Scientist: The binder covers a patch of strands, edged by loops and short helices, on PaaD, a phenylacetic acid degradation protein from Actinomycetota.

The target sequence is MGNAIRPRINRTMGGSQEIADAAAAAKFAGDRNAHVMGIIVFAVTPESTTVEMTVLKSMANGLNVCRGGVVFALADRAMAFASSARGGTNLASNASIEWLAPARVGDRLVAEASKTHHQGRTGLCGVVVSGPDGVVAVLHGETEHISDEGPVSQ

The starting minibinder, 85 residues long, is RKFFLEVDFDEDLPAEEQVGAIAQGYDRAVRAGEYDDVDSDEFKEELEEMIEKMEKVIDNLSEDNEDKDVAEKMLDDLKEFAESL

Computed backbone of the complex, before any changes:
């Protein structure tokens, strides 16, 4: 949400963004793991989601480097939000990650997930995790569409 | 535009379980500072209230909690930010 939020008006053209907002709100409210890790959802569009987290000492090894599994968990949360932004239930079915640079205690990490393709029930998503010195990791993931029921029916 | 310092501190919960909420509040305040709408009296009051709650939680963290030093730095950064408003 780098752009200004438009005033709320009775407009028929706001449907996809309204769906994305509702999906993110519902999913975040139920995501206890995100709250425990201190993850926030910063920006949502129908095609992308940005989440953020600051690396805590408890997430790091003895050299103050964030554990790779924690970086993956942040990227996975970004993908989960992006895959559900058009409504319905989607589950991760495959992911691969490349860890490209260390993240350190105190770093604020930003994960931006973007949907890149859709074929049948399969969605493809890319996630870039960035820290203060540039890209930390890149995740490529696949999701499977399970149900058309929207986030408010969960 | 809504201020996003909605952080849920609960004085009935152990401080050790609320480090995630400290980090959420910090990150939301940093994001608010990146936008031009932080000069409102309402934002400053919300930020100062959050800082007070955050300090109480941090004061109750045990000295050997490994996240205490990072949490104290977050608090110090937010106090400096609030003073600049």

Colleague: Every structure and outcome here is computed, so none reflects a measured affinity. Residues are the binder's unless assigned to the target. Helix 1 lies across the target's strands, while helix 3 and the preceding loop meet target Lys57 and Ser58.

Scientist: How do Gln24 to Met, Asp27 to Glu, Glu66 to Asp and Asp67 to Gln affect the favourability of binding?

Colleague: Predicted favourability falls sharply, and the variant cannot be placed reliably. Originally, Gln24 hydrogen-bonds to target His35 and the Ile39 backbone, Asp27 to target Thr54, and Asp67 to target Ser58. Methionine cannot replace glutamine's bonds, but any of these changes could contribute.

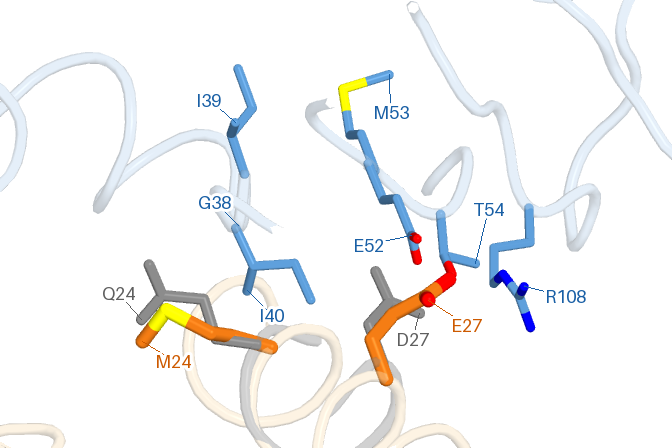
Asp27 to Glu and Gln24 to Met, overlaid on the earlier pose near target Ile39, Ile40 and Thr54, with old side chains gray, new ones orange and target residues blue. In every panel, a dashed line is a polar contact in that particular model; some don't hold up in repeat predictions, and the text doesn't count them.

Scientist: True or false: Asp27 to Glu, Arg31 to Ile, Tyr35 to Phe and Asp67 to Thr loosen binding.

Colleague: True, predicted binding is far weaker, with no dependable pose. Arg31 and Tyr35 originally rest against target Phe42, and Arg31 forms a salt bridge with target Glu52. Isoleucine cannot supply that charge, which may be part of the cost.

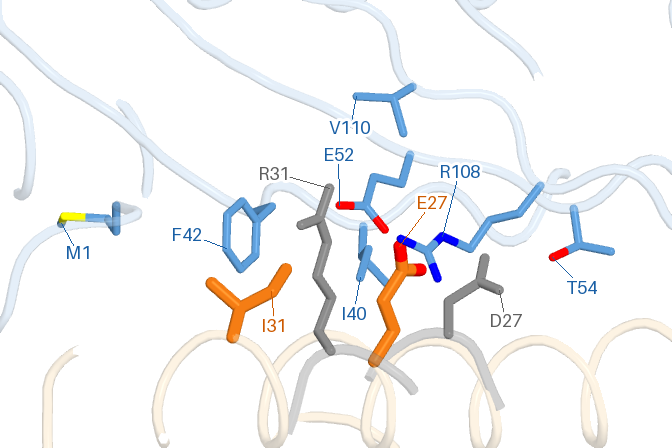
Asp27 to Glu and Arg31 to Ile, overlaid on the earlier pose near target Phe42, Glu52 and Thr54.

Scientist: In which direction does Asp27 to Asn push binding?

Colleague: Upward, in the prediction, making this the current lead. Asn27, in helix 1, still touches target Ile40 and hydrogen-bonds to target Thr54, though the bond to that residue's backbone goes. It adds contact with target Met53. Elsewhere, Glu17 gains a salt bridge to target Arg32, and Tyr35 leaves target Phe42. The amide plausibly suits this site by keeping aspartate's size without putting negative charge near target Glu52.

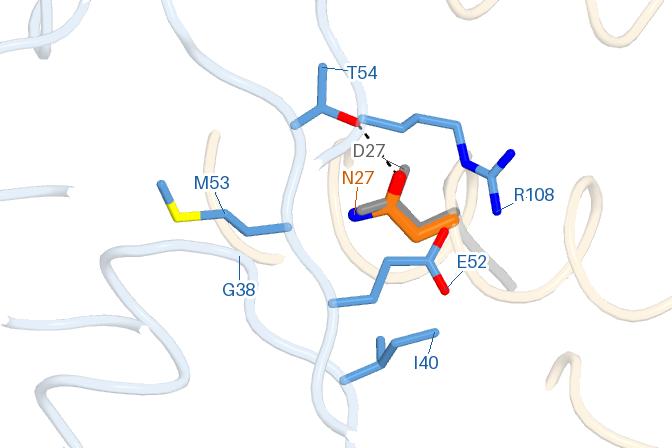
Asp27 to Asn beside target Ile40, Met53 and Thr54.

Scientist: Is a variant with Phe4 to Leu, Ala23 to Val, Asp67 to Glu and Met74 to Gln an improvement?

Colleague: No, it is a large predicted step backward. Glu67 keeps the hydrogen bonds to target Lys57 and Ser58, Val23 reaches target Thr54, and Gln74 swaps packing against that threonine for a hydrogen bond. However, the binder shifts and Glu34 loses its salt bridge to target Arg108. Plausible local contacts may not compensate for a disturbed overall fit.

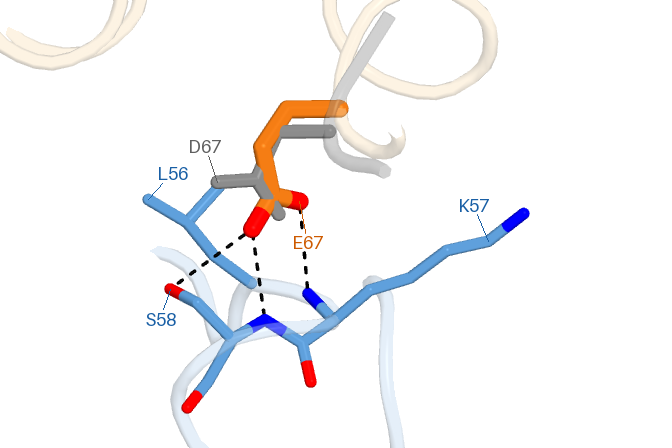
Asp67 to Glu beside target Leu56, Lys57 and Ser58.

Scientist: Does it bind better with Val19 to Ile, Gly20 to Ile, Asn27 to Val and Asp77 to Glu?

Colleague: No, far worse by prediction, and its placement is uncertain. Valine cannot make Asn27's hydrogen bond to target Thr54. Gly20 also skims target His35, Val36 and Gly38, where isoleucine might not fit.

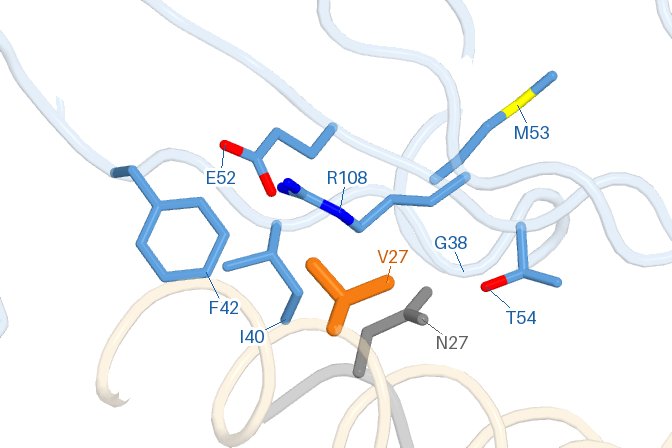
Asn27 to Val near target Ile40 and Thr54.

Scientist: What happens to favourability with Glu17 to Ala, Val30 to Lys, Arg31 to Glu and Asp67 to Ser?

Colleague: It drops steeply in the calculation, leaving no trustworthy pose. Alanine cannot pair with target Arg32, and Glu31 would face target Glu52 with the same charge. Either could hurt, as could shortening Asp67.

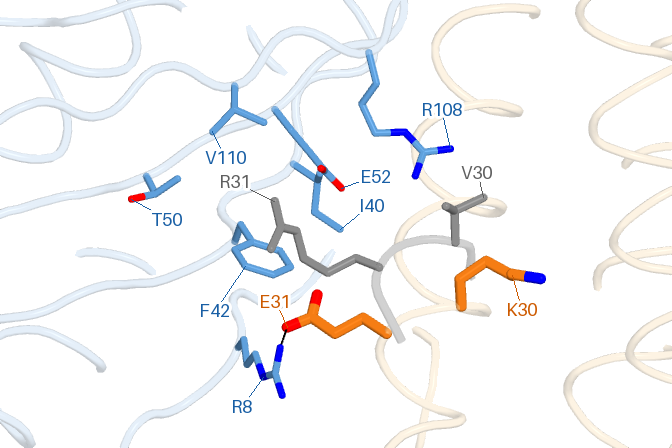
Arg31 to Glu and Val30 to Lys near target Glu52 and Arg108.

Scientist: True or false: Val30 to Lys alone binds less tightly than the current lead.

Colleague: False; predicted binding is roughly equal, so valine stays. Both side chains lie against target Arg108 from helix 1. Lysine's flexible chain may preserve that contact while holding its charge away.

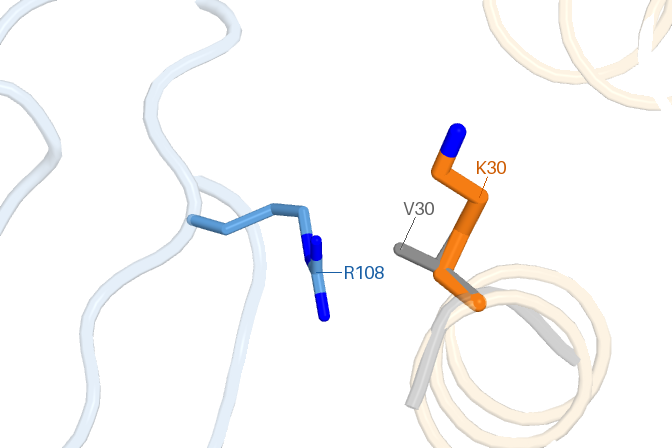
Val30 to Lys beside target Arg108.

Scientist: Which way do Glu17 to Asp, Ala23 to Gly, Gln24 to Asn and Glu66 to Leu move binding?

Colleague: Far downward, as modelled. Asn24 still touches target Ile40 but loses both of glutamine's hydrogen bonds. Asp17 loses the salt bridge to target Arg32, and Leu66 only grazes target Lys57 and Ser58, where glutamate sat closely. The shorter polar side chains apparently cannot reach their partners.

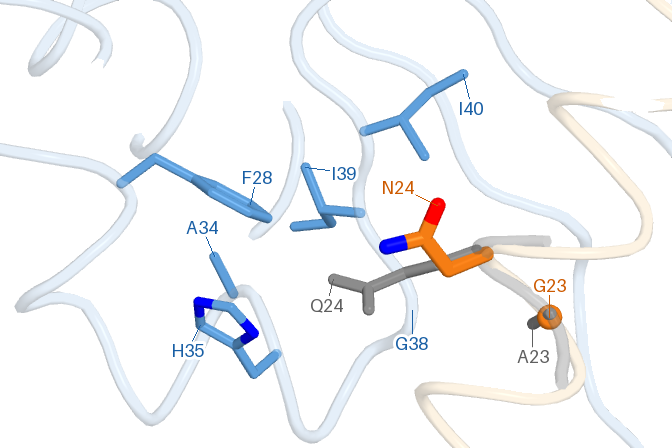
Gln24 to Asn and Ala23 to Gly near target His35, Gly38, Ile39 and Ile40.

Scientist: Do Glu16 to Asp, Ala23 to Met, Asp36 to Tyr and Glu66 to Arg improve on the current lead?

Colleague: No, they are a predicted step backward. Met23 gains contact with target Thr54 and Leu56, and Tyr36 with target Ile9, but Met74 leaves that threonine. Arg66 has little contact with target Lys57, perhaps because their charges repel.

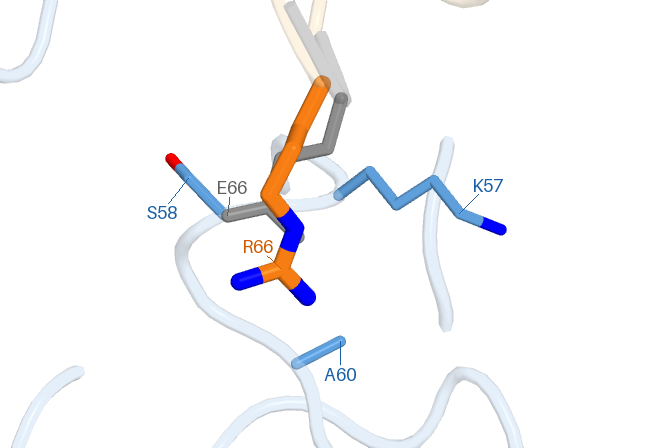
Glu66 to Arg near target Lys57, Ser58 and Ala60.

Scientist: Is binding better with Ala23 to Lys, Gln24 to Arg, Arg31 to Ala and Asp36 to Glu?

Colleague: No, it is expected to be much worse, and no convincing pose emerges. Alanine forfeits Arg31's salt bridge, while two long, positive side chains may crowd the area around target Gly38.

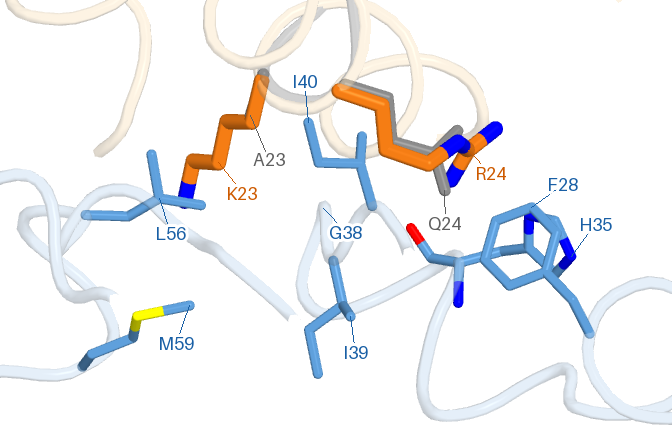
Gln24 to Arg and Ala23 to Lys, overlaid on the earlier pose near target His35, Gly38 and Ile40.

Scientist: How does favourability respond to Ala21 to Pro, Val30 to Lys, Tyr35 to Glu and Asp39 to Gly?

Colleague: Computed favourability goes up, and all four carry forward with Asn27 as the current lead. Pro21 brushes target His35 as alanine did, and Lys30 keeps contact with target Arg108. In the loop, Glu35 gives up tyrosine's contact with target Pro7, and position 39 makes no lasting contact either way. The binder shifts and Glu17 loses its salt bridge. These contacts don't explain the gain.

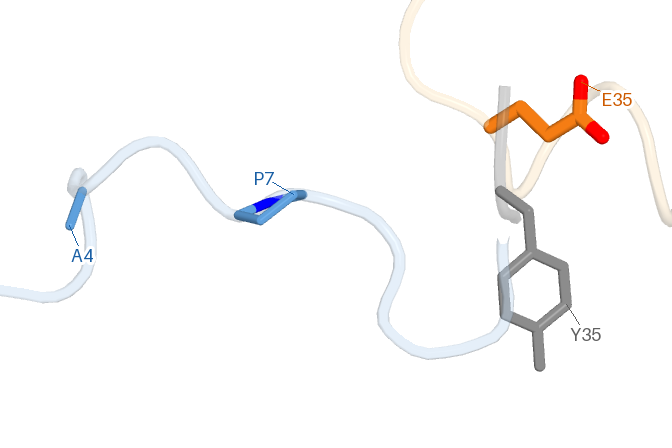
Tyr35 to Glu near target Ala4 and Pro7.

Scientist: True or false: Asn27 to Lys weakens binding.

Colleague: True, and the predicted loss is large. Lys27 bonds to the target Gly106 backbone, giving up the hydrogen bond to target Thr54 and contact with target Ile40 and Glu52. The binder moves, and although Glu17 regains its salt bridge, Gln24 loses both hydrogen bonds. Lysine seems too long for this site, with consequences a helical turn away.

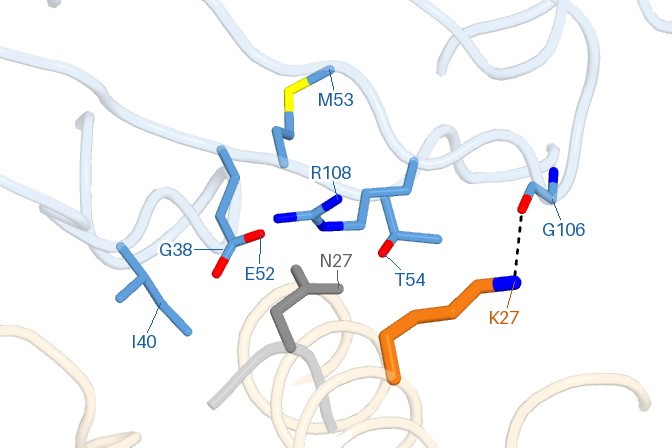
Asn27 to Lys near target Ile40, Thr54 and Gly106.

Scientist: Where do Arg28 to Phe, Lys30 to Arg, Arg31 to Lys and Glu66 to Gln take binding?

Colleague: Steeply downward, the prediction says. Phe28 still meets target Ile40, Lys31 keeps the salt bridge, and Gln66 retains its neighbours. The pose shifts and Arg30 brings positive charge close to target Arg108, but Arg31 did that too, so the contacts leave this loss largely unexplained.

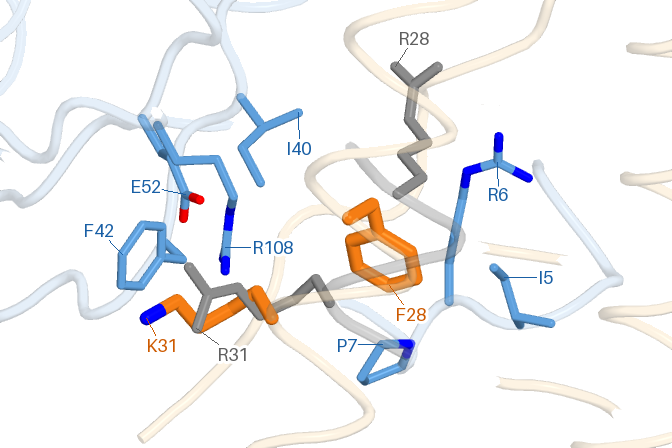
Arg31 to Lys and Arg28 to Phe near target Ile40, Phe42 and Glu52.

Scientist: Is Asp37 to Glu an improvement?

Colleague: No, it is predicted to be on par, so aspartate stays. Neither side chain at this loop position makes sustained contact with the target, and the charge is unchanged.

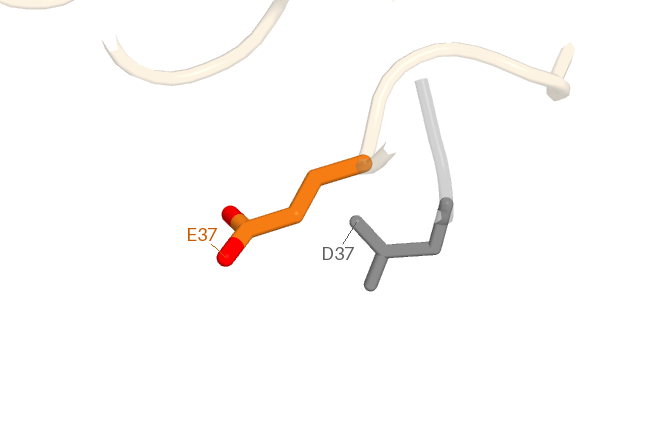
Asp37 to Glu, with no target residue near enough to draw.

Scientist: Does it bind better with Val19 to Trp, Asn27 to Val, Arg28 to Trp and Arg31 to Lys?

Colleague: No, the modelled binding is far worse, without a credible pose. Val19 touches target Leu56 and Arg28 touches target Ile40, and tryptophans may be too bulky there. Valine again removes Asn27's hydrogen-bonding group.

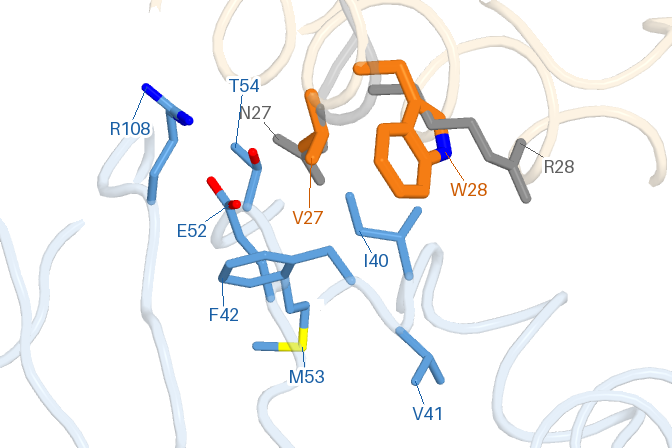
Asn27 to Val and Arg28 to Trp, overlaid on the earlier pose near target Ile40 and Thr54.

Scientist: How does Arg31 to Met affect favourability?

Colleague: It goes down in the prediction. Methionine keeps contact with target Phe42 but loses the salt bridge to target Glu52, and the binder shifts. That pairing seems worth more than relief from the like charge of target Arg108.

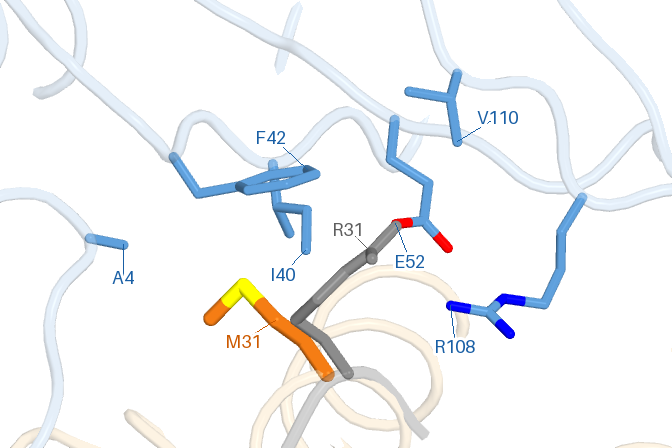
Arg31 to Met beside target Phe42, Glu52 and Arg108.

Scientist: Which design is best overall?

Colleague: The current lead, carrying Pro21, Asn27, Lys30, Glu35 and Gly39. It is predicted to bind better than the start, with a confidently modelled interface.

Its sequence is RKFFLEVDFDEDLPAEEQVGPIAQGYNRAKRAGEEDDVGSDEFKEELEEMIEKMEKVIDNLSEDNEDKDVAEKMLDDLKEFAESL

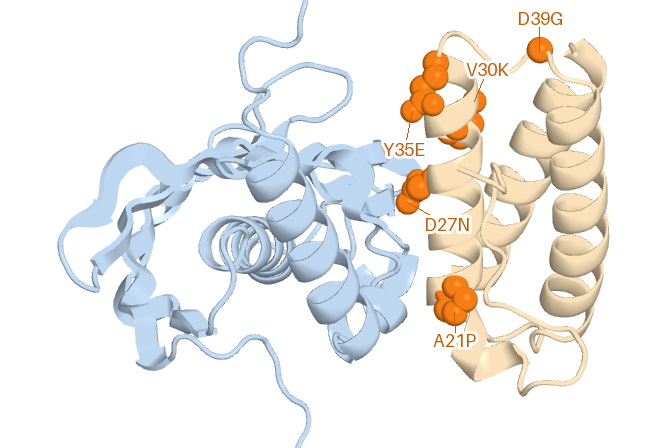
The final complex, with the target pale blue, the binder pale orange and side chains that differ from the start as orange spheres.

Scientist: What does this target want from a binder?

Colleague: The predictions favour a compact, neutral hydrogen-bonding side chain at 27, with Asn reaching target Thr54, and Arg at 31, spanning target Phe42 and Glu52. Single changes support both. They also favour keeping Gln24 for target His35 and Ile39, and Asp67 for target Lys57 and Ser58, though those were changed only in combination. Val19, Arg28, Glu66 and Met74 add packing, while Tyr26, Lys30 and Glu34 surround target Arg108. Position 30 accepts Val or Lys, and 37 either acid. The predictions argue against lysine at 27, removing the positive charge at 31 and, less certainly, adding bulk where helix 1 lies close to the target.